# Questions on a computed binder for RsbW

A tryptophan, broad, flat and aromatic, is the most distinctive residue at this site on the serine/threonine-protein kinase RsbW from Actinomycetes, which may be shown here as a single domain. Around it lie a strand with alternating side chains, a pair of helices and a charged loop. The binder is a 64-residue minibinder. Structures and outcomes alike are computed: every change in binding below is a forecast, and nobody has measured it.

Target sequence: MEENAPLEREDAQLIEVRTAAIPHVVPTLRTIVADIAMRQDFDLDAVEDLRMAVDEACSMLLPAAADGKLTCVFSWIEGRIEVTVSVLSDEADHGDDTGLSWQLLTALATSARRTVTPADGRYLSRVQLVRESEAAPS

Starting binder: MELLKEYDDGDGRLTIYRLPNGRIRLEWEGKDPDNYLFIRAYFDADDDDLESLYRSVIKLAANL

The tryptophan is the target's W76, and the strand runs from Q13 to A20. In the starting model, binder strand residues F38, R40 and Y42 pair through their backbones with the target's R18, E16 and L14. Binder helix residues L60 and L64 reach the target's helices, at I32 and at V25 and T28. Each round tries its swaps on the running best, which at first is this starting design.

1. Thinking about R40P + F43I + L60F for the binder: worth it? On the binder's strand, R40 pairs with the target's E16 through backbone and salt bridge, while F43 only grazes Q13. On its helix, L60 rests against I32. Probably not; binding is predicted to fall a long way, and the running best stays. The model finds no dependable placement for this variant, so its new contacts can't be read. Proline fits poorly in a paired strand, which may be part of the trouble, but the three swaps can't be separated.

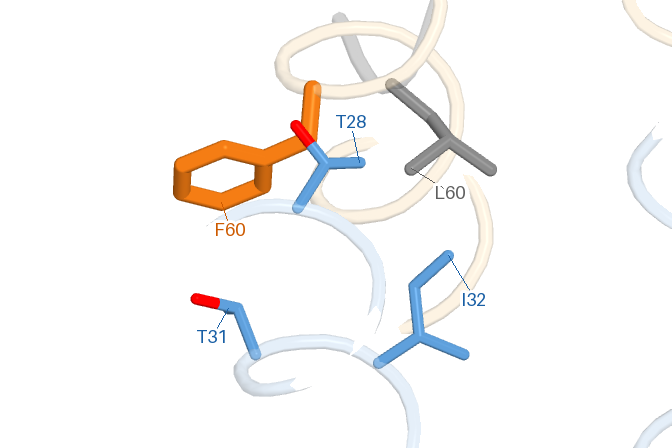
Close-up of L60F, with the old side chain gray, the new one orange and the target's T28, T31 and I32 blue. In every panel, a dashed line is a polar contact in that particular model; a bond that most other predictions lack is treated as absent in the text.

2. How does the L37M + F38H + A41K variant stack up against the running best on binding? All three sit on the binder's strand. L37 makes slight contact with the target's V17, R18 and T19, F38 pairs with R18 and lies against it, and A41 touches I15. Far behind it, by prediction, so the starting design still leads. Again the docked position is too uncertain to interpret. One plausible cost is lysine's charge, placed where alanine had met the greasy I15.

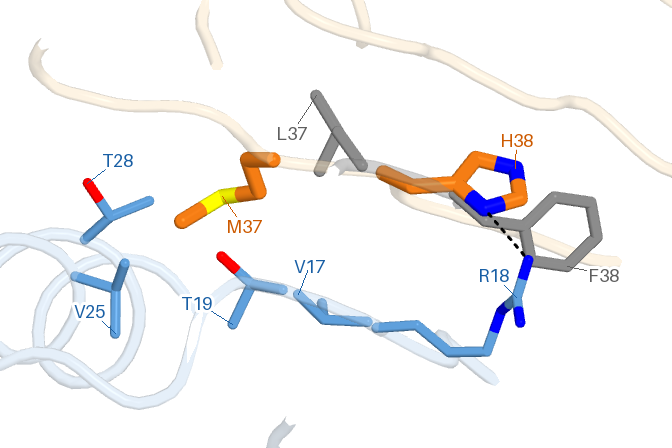
Close-up of L37M and F38H, with the target's V17, R18, T19, V25 and T28.

3. What's the predicted binding outcome of F38L + I39L + R40L? Here F38 and R40 hold the target's R18 and E16 as before, and I39 between them lightly meets I15 and E16. A reduction, and the running best is unchanged. L38 and L40 keep the backbone pairing, and binder residues L50 and L53 newly reach W76 and I15, but L60 lets go of I32. The salt bridge to E16 is gone too, as it must be when uncharged leucine replaces arginine; that probably hurts, though the swaps came together.

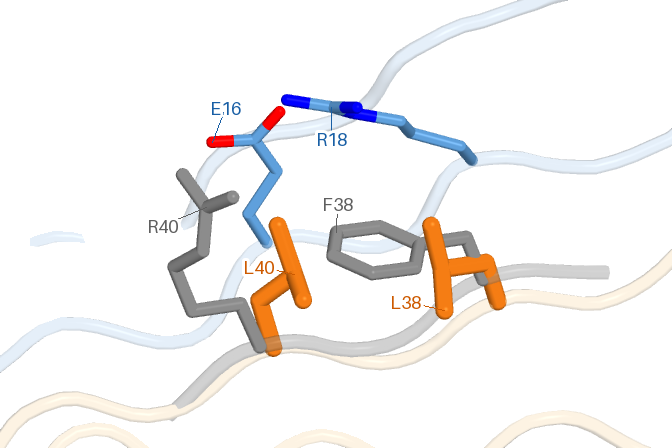
Close-up of R40L and F38L, with the target's E16 and R18.

4. True or false: L37M + F38L + F43M strengthens binding to the target. The old L37 has only light contact with V17, R18 and T19, F38 covers and pairs with R18, and F43 brushes Q13. False; binding is predicted to get weaker, and the starting design is kept. Yet M37 now meets the target's V17, T19, V25 and T28, and M43 reaches I15 and W76. Binder Y36 loses K69 and L64 loses T28, but on balance the contacts don't explain the result.

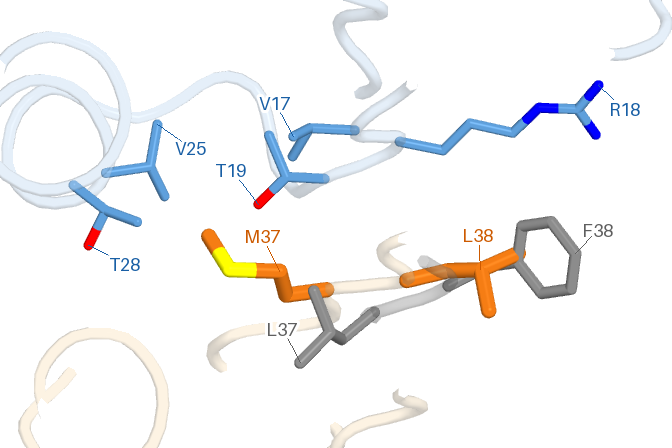
Close-up of L37M and F38L, with the target's V17, R18, T19, V25 and T28.

5. True or false: relative to the running best, A61L would favor binding to the target. A61 sits on the binder's helix and has no steady contact with the target. True, by prediction, and the L61 design becomes the running best. The new leucine lies against the target's V17, T28 and I32. Binder D49 also forms a salt bridge with R39, while L60 and L64 give up I32 and T28. As this swap came alone, the gain belongs to it, probably because a larger greasy side chain fills space that alanine left open.

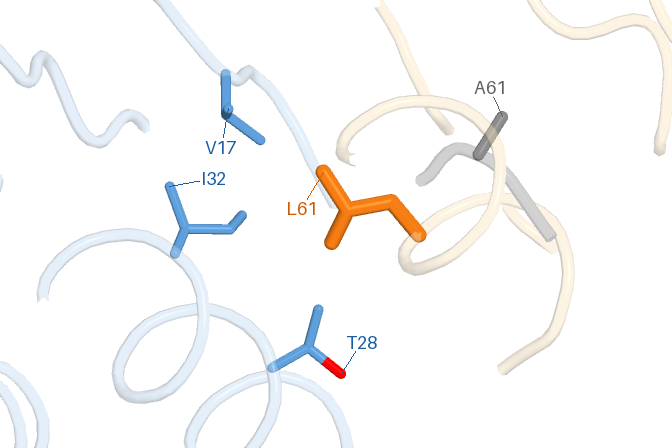
Close-up of A61L, with the target's V17, T28 and I32.

6. Should I prioritize I39W when choosing which binders to make? I39, on the binder's strand, makes only light contact with the target's I15, E16 and V17. No, deprioritize it; binding is predicted to fall, and the L61 design is kept. W39 does press on V17, and binder S52 and S56 gain hydrogen bonds to R39 and D35. Against that, D49 loses its salt bridge with R39, and L61 loses T28. Tryptophan's bulk may disturb neighbors that isoleucine leaves in place.

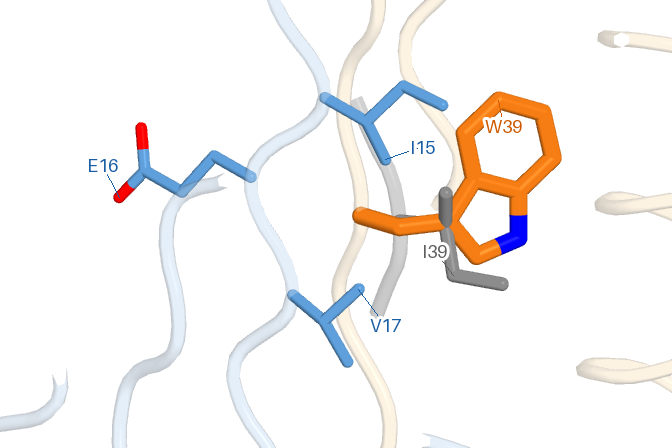
Close-up of I39W, with the target's I15, E16 and V17.

7. Thinking about R40K + Y54H for the binder: worth it? R40 holds the target's E16 by backbone and salt bridge, and Y54, on the helix, lies against I15 and W76. Probably not; a large drop in binding is predicted, and the running best stands. The whole binder shifts in the model. K40 stays paired with E16 but shows no salt bridge, H54 has no steady contact, and D49, L50 and L53 lose theirs with R39, Q13 and I15. The weakened charge pairing may contribute, but neither swap was tested alone.

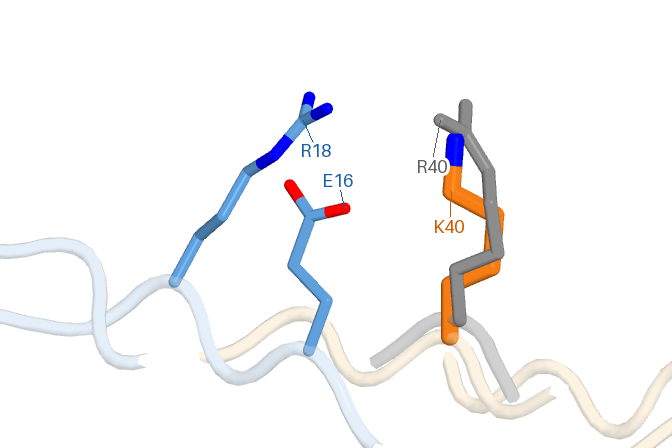
Close-up of R40K, with the target's E16 and R18.

8. How does the Y36P + R40Q + D44E variant stack up against the running best on binding? Y36, on a binder loop, covers the target's R18, T19 and K69 and has a backbone hydrogen bond to T19. R40 bridges to E16, and D44, on another loop, just meets Q13. Far behind it, by prediction, so nothing is carried forward. The model gives no trustworthy docked position. Glutamine lacks the positive charge that answered E16, a likely cost among three changes that can't be told apart.

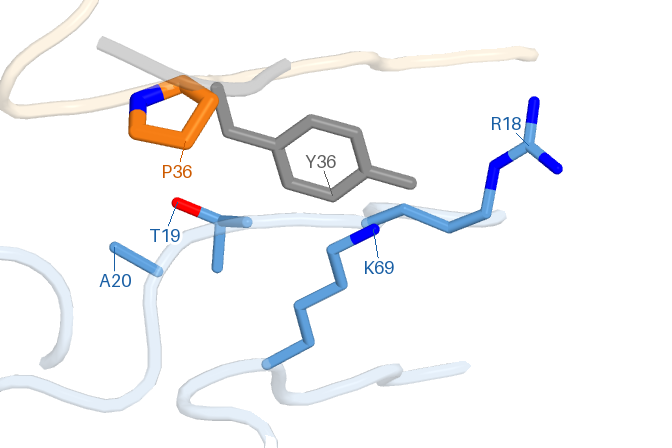
Close-up of Y36P, with the target's R18, T19, A20 and K69.

9. What's the predicted binding outcome of D44S? D44 has only a light contact with the target's Q13. A reduction, and the L61 design remains the running best. S44 meets Q13 just as lightly, so the local contacts say little about why. The visible losses are elsewhere: D49 drops its salt bridge with R39, and Y54 leaves I15 and W76.

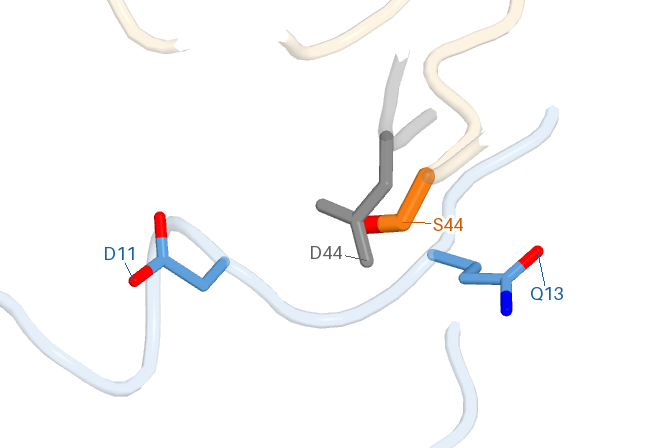
Close-up of D44S, with the target's D11 and Q13.

10. True or false: D44E + L61E strengthens binding to the target. D44 again grazes Q13, while L61 lies against the target's V17, T28 and I32. False; binding is predicted to get much weaker, and the running best holds. E44 behaves much like D44, but E61 has no steady contact, and L50 and L53 lose Q13, I15 and D35. New hydrogen bonds from R23 to D11's backbone and between the backbones of Y36 and A20 don't make up for it. A charge in place of a greasy side chain beside V17 and I32 is the likely problem.

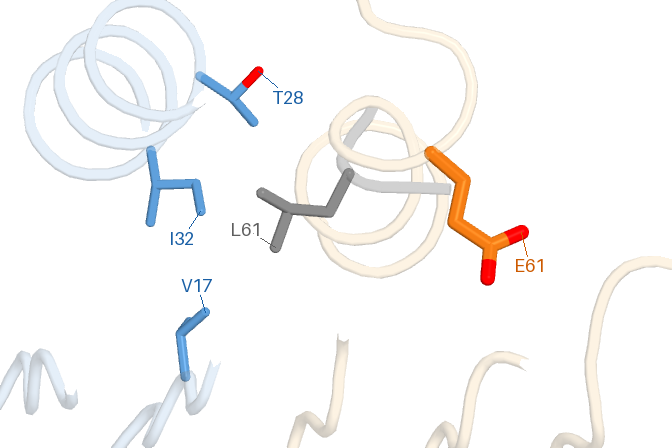
Close-up of L61E, with the target's V17, T28 and I32.

11. True or false: relative to the running best, I39Y would favor binding to the target. I39 still has just its light contacts with I15, E16 and V17. False; it is predicted to disfavor binding strongly, and I39 stays. Y39 gains firmer contact with I15 and V17, but the binder shifts, and L50 and L53 lose Q13 and D35. As with tryptophan here, a larger aromatic side chain may cost more in fit than it earns in contact.

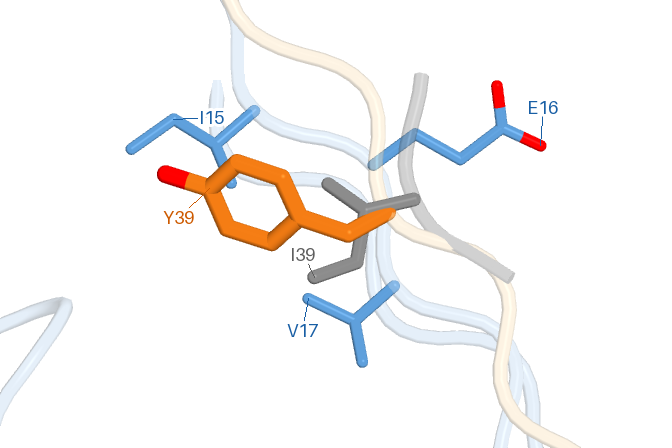
Close-up of I39Y, with the target's I15, E16 and V17.

12. Should I prioritize S52D + Y54F when choosing which binders to make? Both are on the binder's helix: S52 lightly meets the target's R39, and Y54 lies against I15 and W76. Yes, prioritize it; binding is predicted to rise, and both swaps join L61 in the running best. The contacts explain this only in part. F54 loses its steady contact and V57 leaves I15, while D44 gains a backbone hydrogen bond to Q13. D52 touches R39 no more than serine did, though its negative charge may suit that arginine. The pair can't be separated.

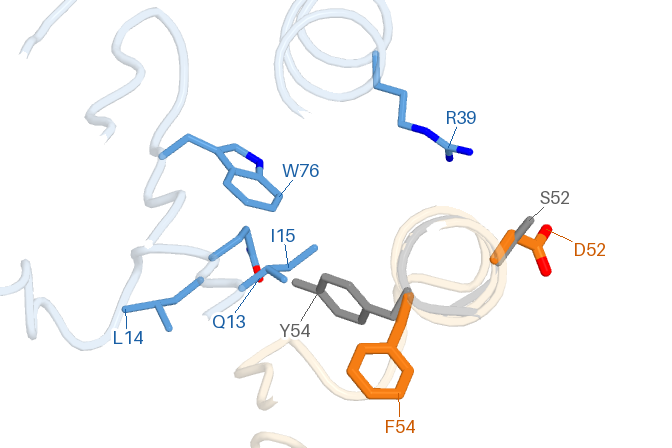
Close-up of Y54F and S52D, with the target's Q13, L14, I15, R39 and W76.

13. Thinking about R23K + D44L + I58V for the binder: worth it? R23, on a strand, hydrogen-bonds to the backbones of the target's E10 and A12. D44 hydrogen-bonds to Q13, and I58, on the helix, has no steady contact. Probably, yes. A gain in binding is predicted, and all three swaps are carried forward. K23 keeps E10 but not A12, V58 still touches nothing steadily, and L53 reaches I36. L44 now covers D11, A12 and Q13, keeping its backbone hydrogen bond to Q13. That broader greasy contact may help, though no single swap earns the credit.

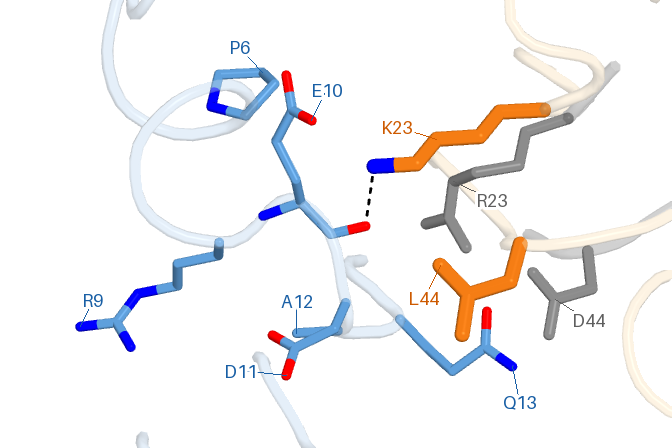
Close-up of D44L and R23K, with the target's P6, R9, E10, D11, A12 and Q13.

14. How does the R40K + F43L variant stack up against the running best on binding? R40 still bridges to E16, and F43 now lies against the target's Q13, I15 and W76. Far behind it, by prediction; neither swap is kept. K40 holds the backbone pairing without the salt bridge, L43 has no steady contact, and L44 loses A12. Leucine is smaller than phenylalanine and has no aromatic ring to offer W76, a likely loss alongside the change at R40.

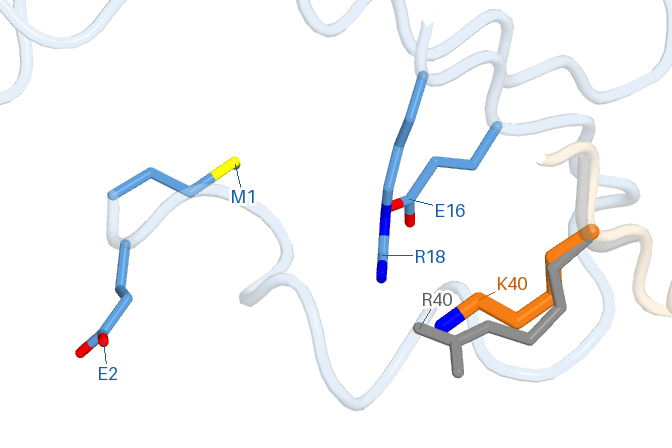
Close-up of R40K, with the target's M1, E2, E16 and R18.

15. What's the predicted binding outcome of Y36D + F43Y? Y36 covers R18, T19 and K69 and hydrogen-bonds to T19 through its backbone, while F43 spans Q13, I15 and W76. A large reduction, so the running best is unchanged. D36 does gain a salt bridge with K69, but R18 and T19 are given up, and Y43 keeps only Q13. One new charge pair probably can't replace tyrosine's broad cover, though Y43 may share the blame.

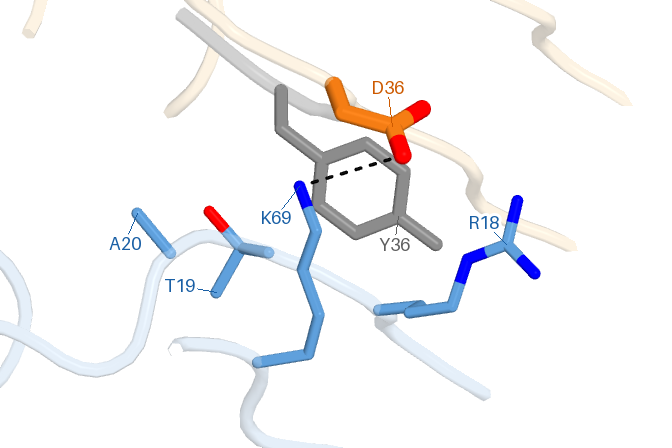
Close-up of Y36D, with the target's R18, T19, A20 and K69.

16. True or false: F43H + E51A strengthens binding to the target. F43 has the same three partners, Q13, I15 and W76, and E51, on the helix, has no steady contact. False; binding is predicted to get much weaker, and the running best stands. H43 barely reaches Q13, and L44 loses its listed contacts with D11, A12 and Q13, despite new hydrogen bonds from K23 and D47. Histidine is more polar than phenylalanine, so it probably suits I15 and W76 less well.

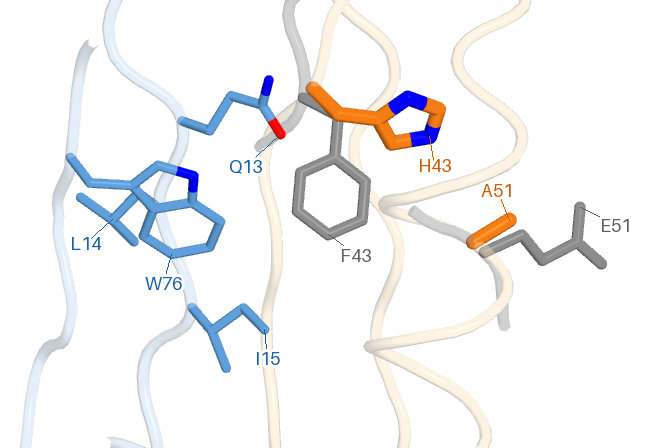
Close-up of F43H and E51A, with the target's Q13, L14, I15 and W76.

The overall best is therefore the design from round 13, predicted to bind far better than the start. It carries R23K, D44L, S52D, Y54F, I58V and A61L.

Final binder: MELLKEYDDGDGRLTIYRLPNGKIRLEWEGKDPDNYLFIRAYFLADDDDLEDLFRSVVKLLANL

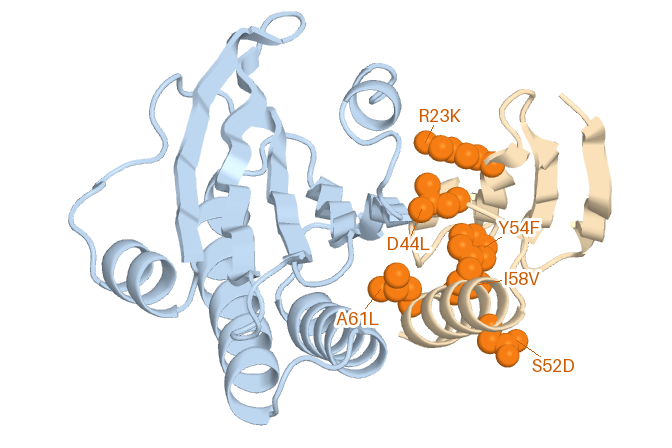
The whole final complex, with the target pale blue, the binder pale orange and the side chains that differ from the start as orange spheres.

What does this target want from a binder? Along its strand, the predictions favor a partner strand that keeps backbone pairing with L14, E16 and R18. At binder position 40 they favor arginine, whose charge answers E16: proline, leucine, glutamine and lysine all appear in weaker variants, though always with other swaps. At 36, tyrosine covers R18, T19 and K69, and both variants that replace it fall far behind, again in combinations. At 38, phenylalanine against R18 is the safer choice, with the same doubt.

Position 39 is clearer. Tryptophan and tyrosine were each tried alone there, and both lose, so a modest side chain such as isoleucine is favored. Position 43 seems to want phenylalanine for I15 and W76; every replacement comes in a losing combination, even methionine, which reaches both.

On the helix, position 61 gives the firmest lesson: leucine alone improves on alanine against V17, T28 and I32, while glutamate there, paired with D44E, does badly. L53 adds greasy contact with I15, I36 and W76. Near the charged loop, leucine at 44 and lysine at 23 belong to the best design, but their separate worth is unknown, as is that of D52 and F54. What the predictions advise against is charge facing the greasy patches, bulky aromatics at 39, and trusting a new contact to pay for a lost one.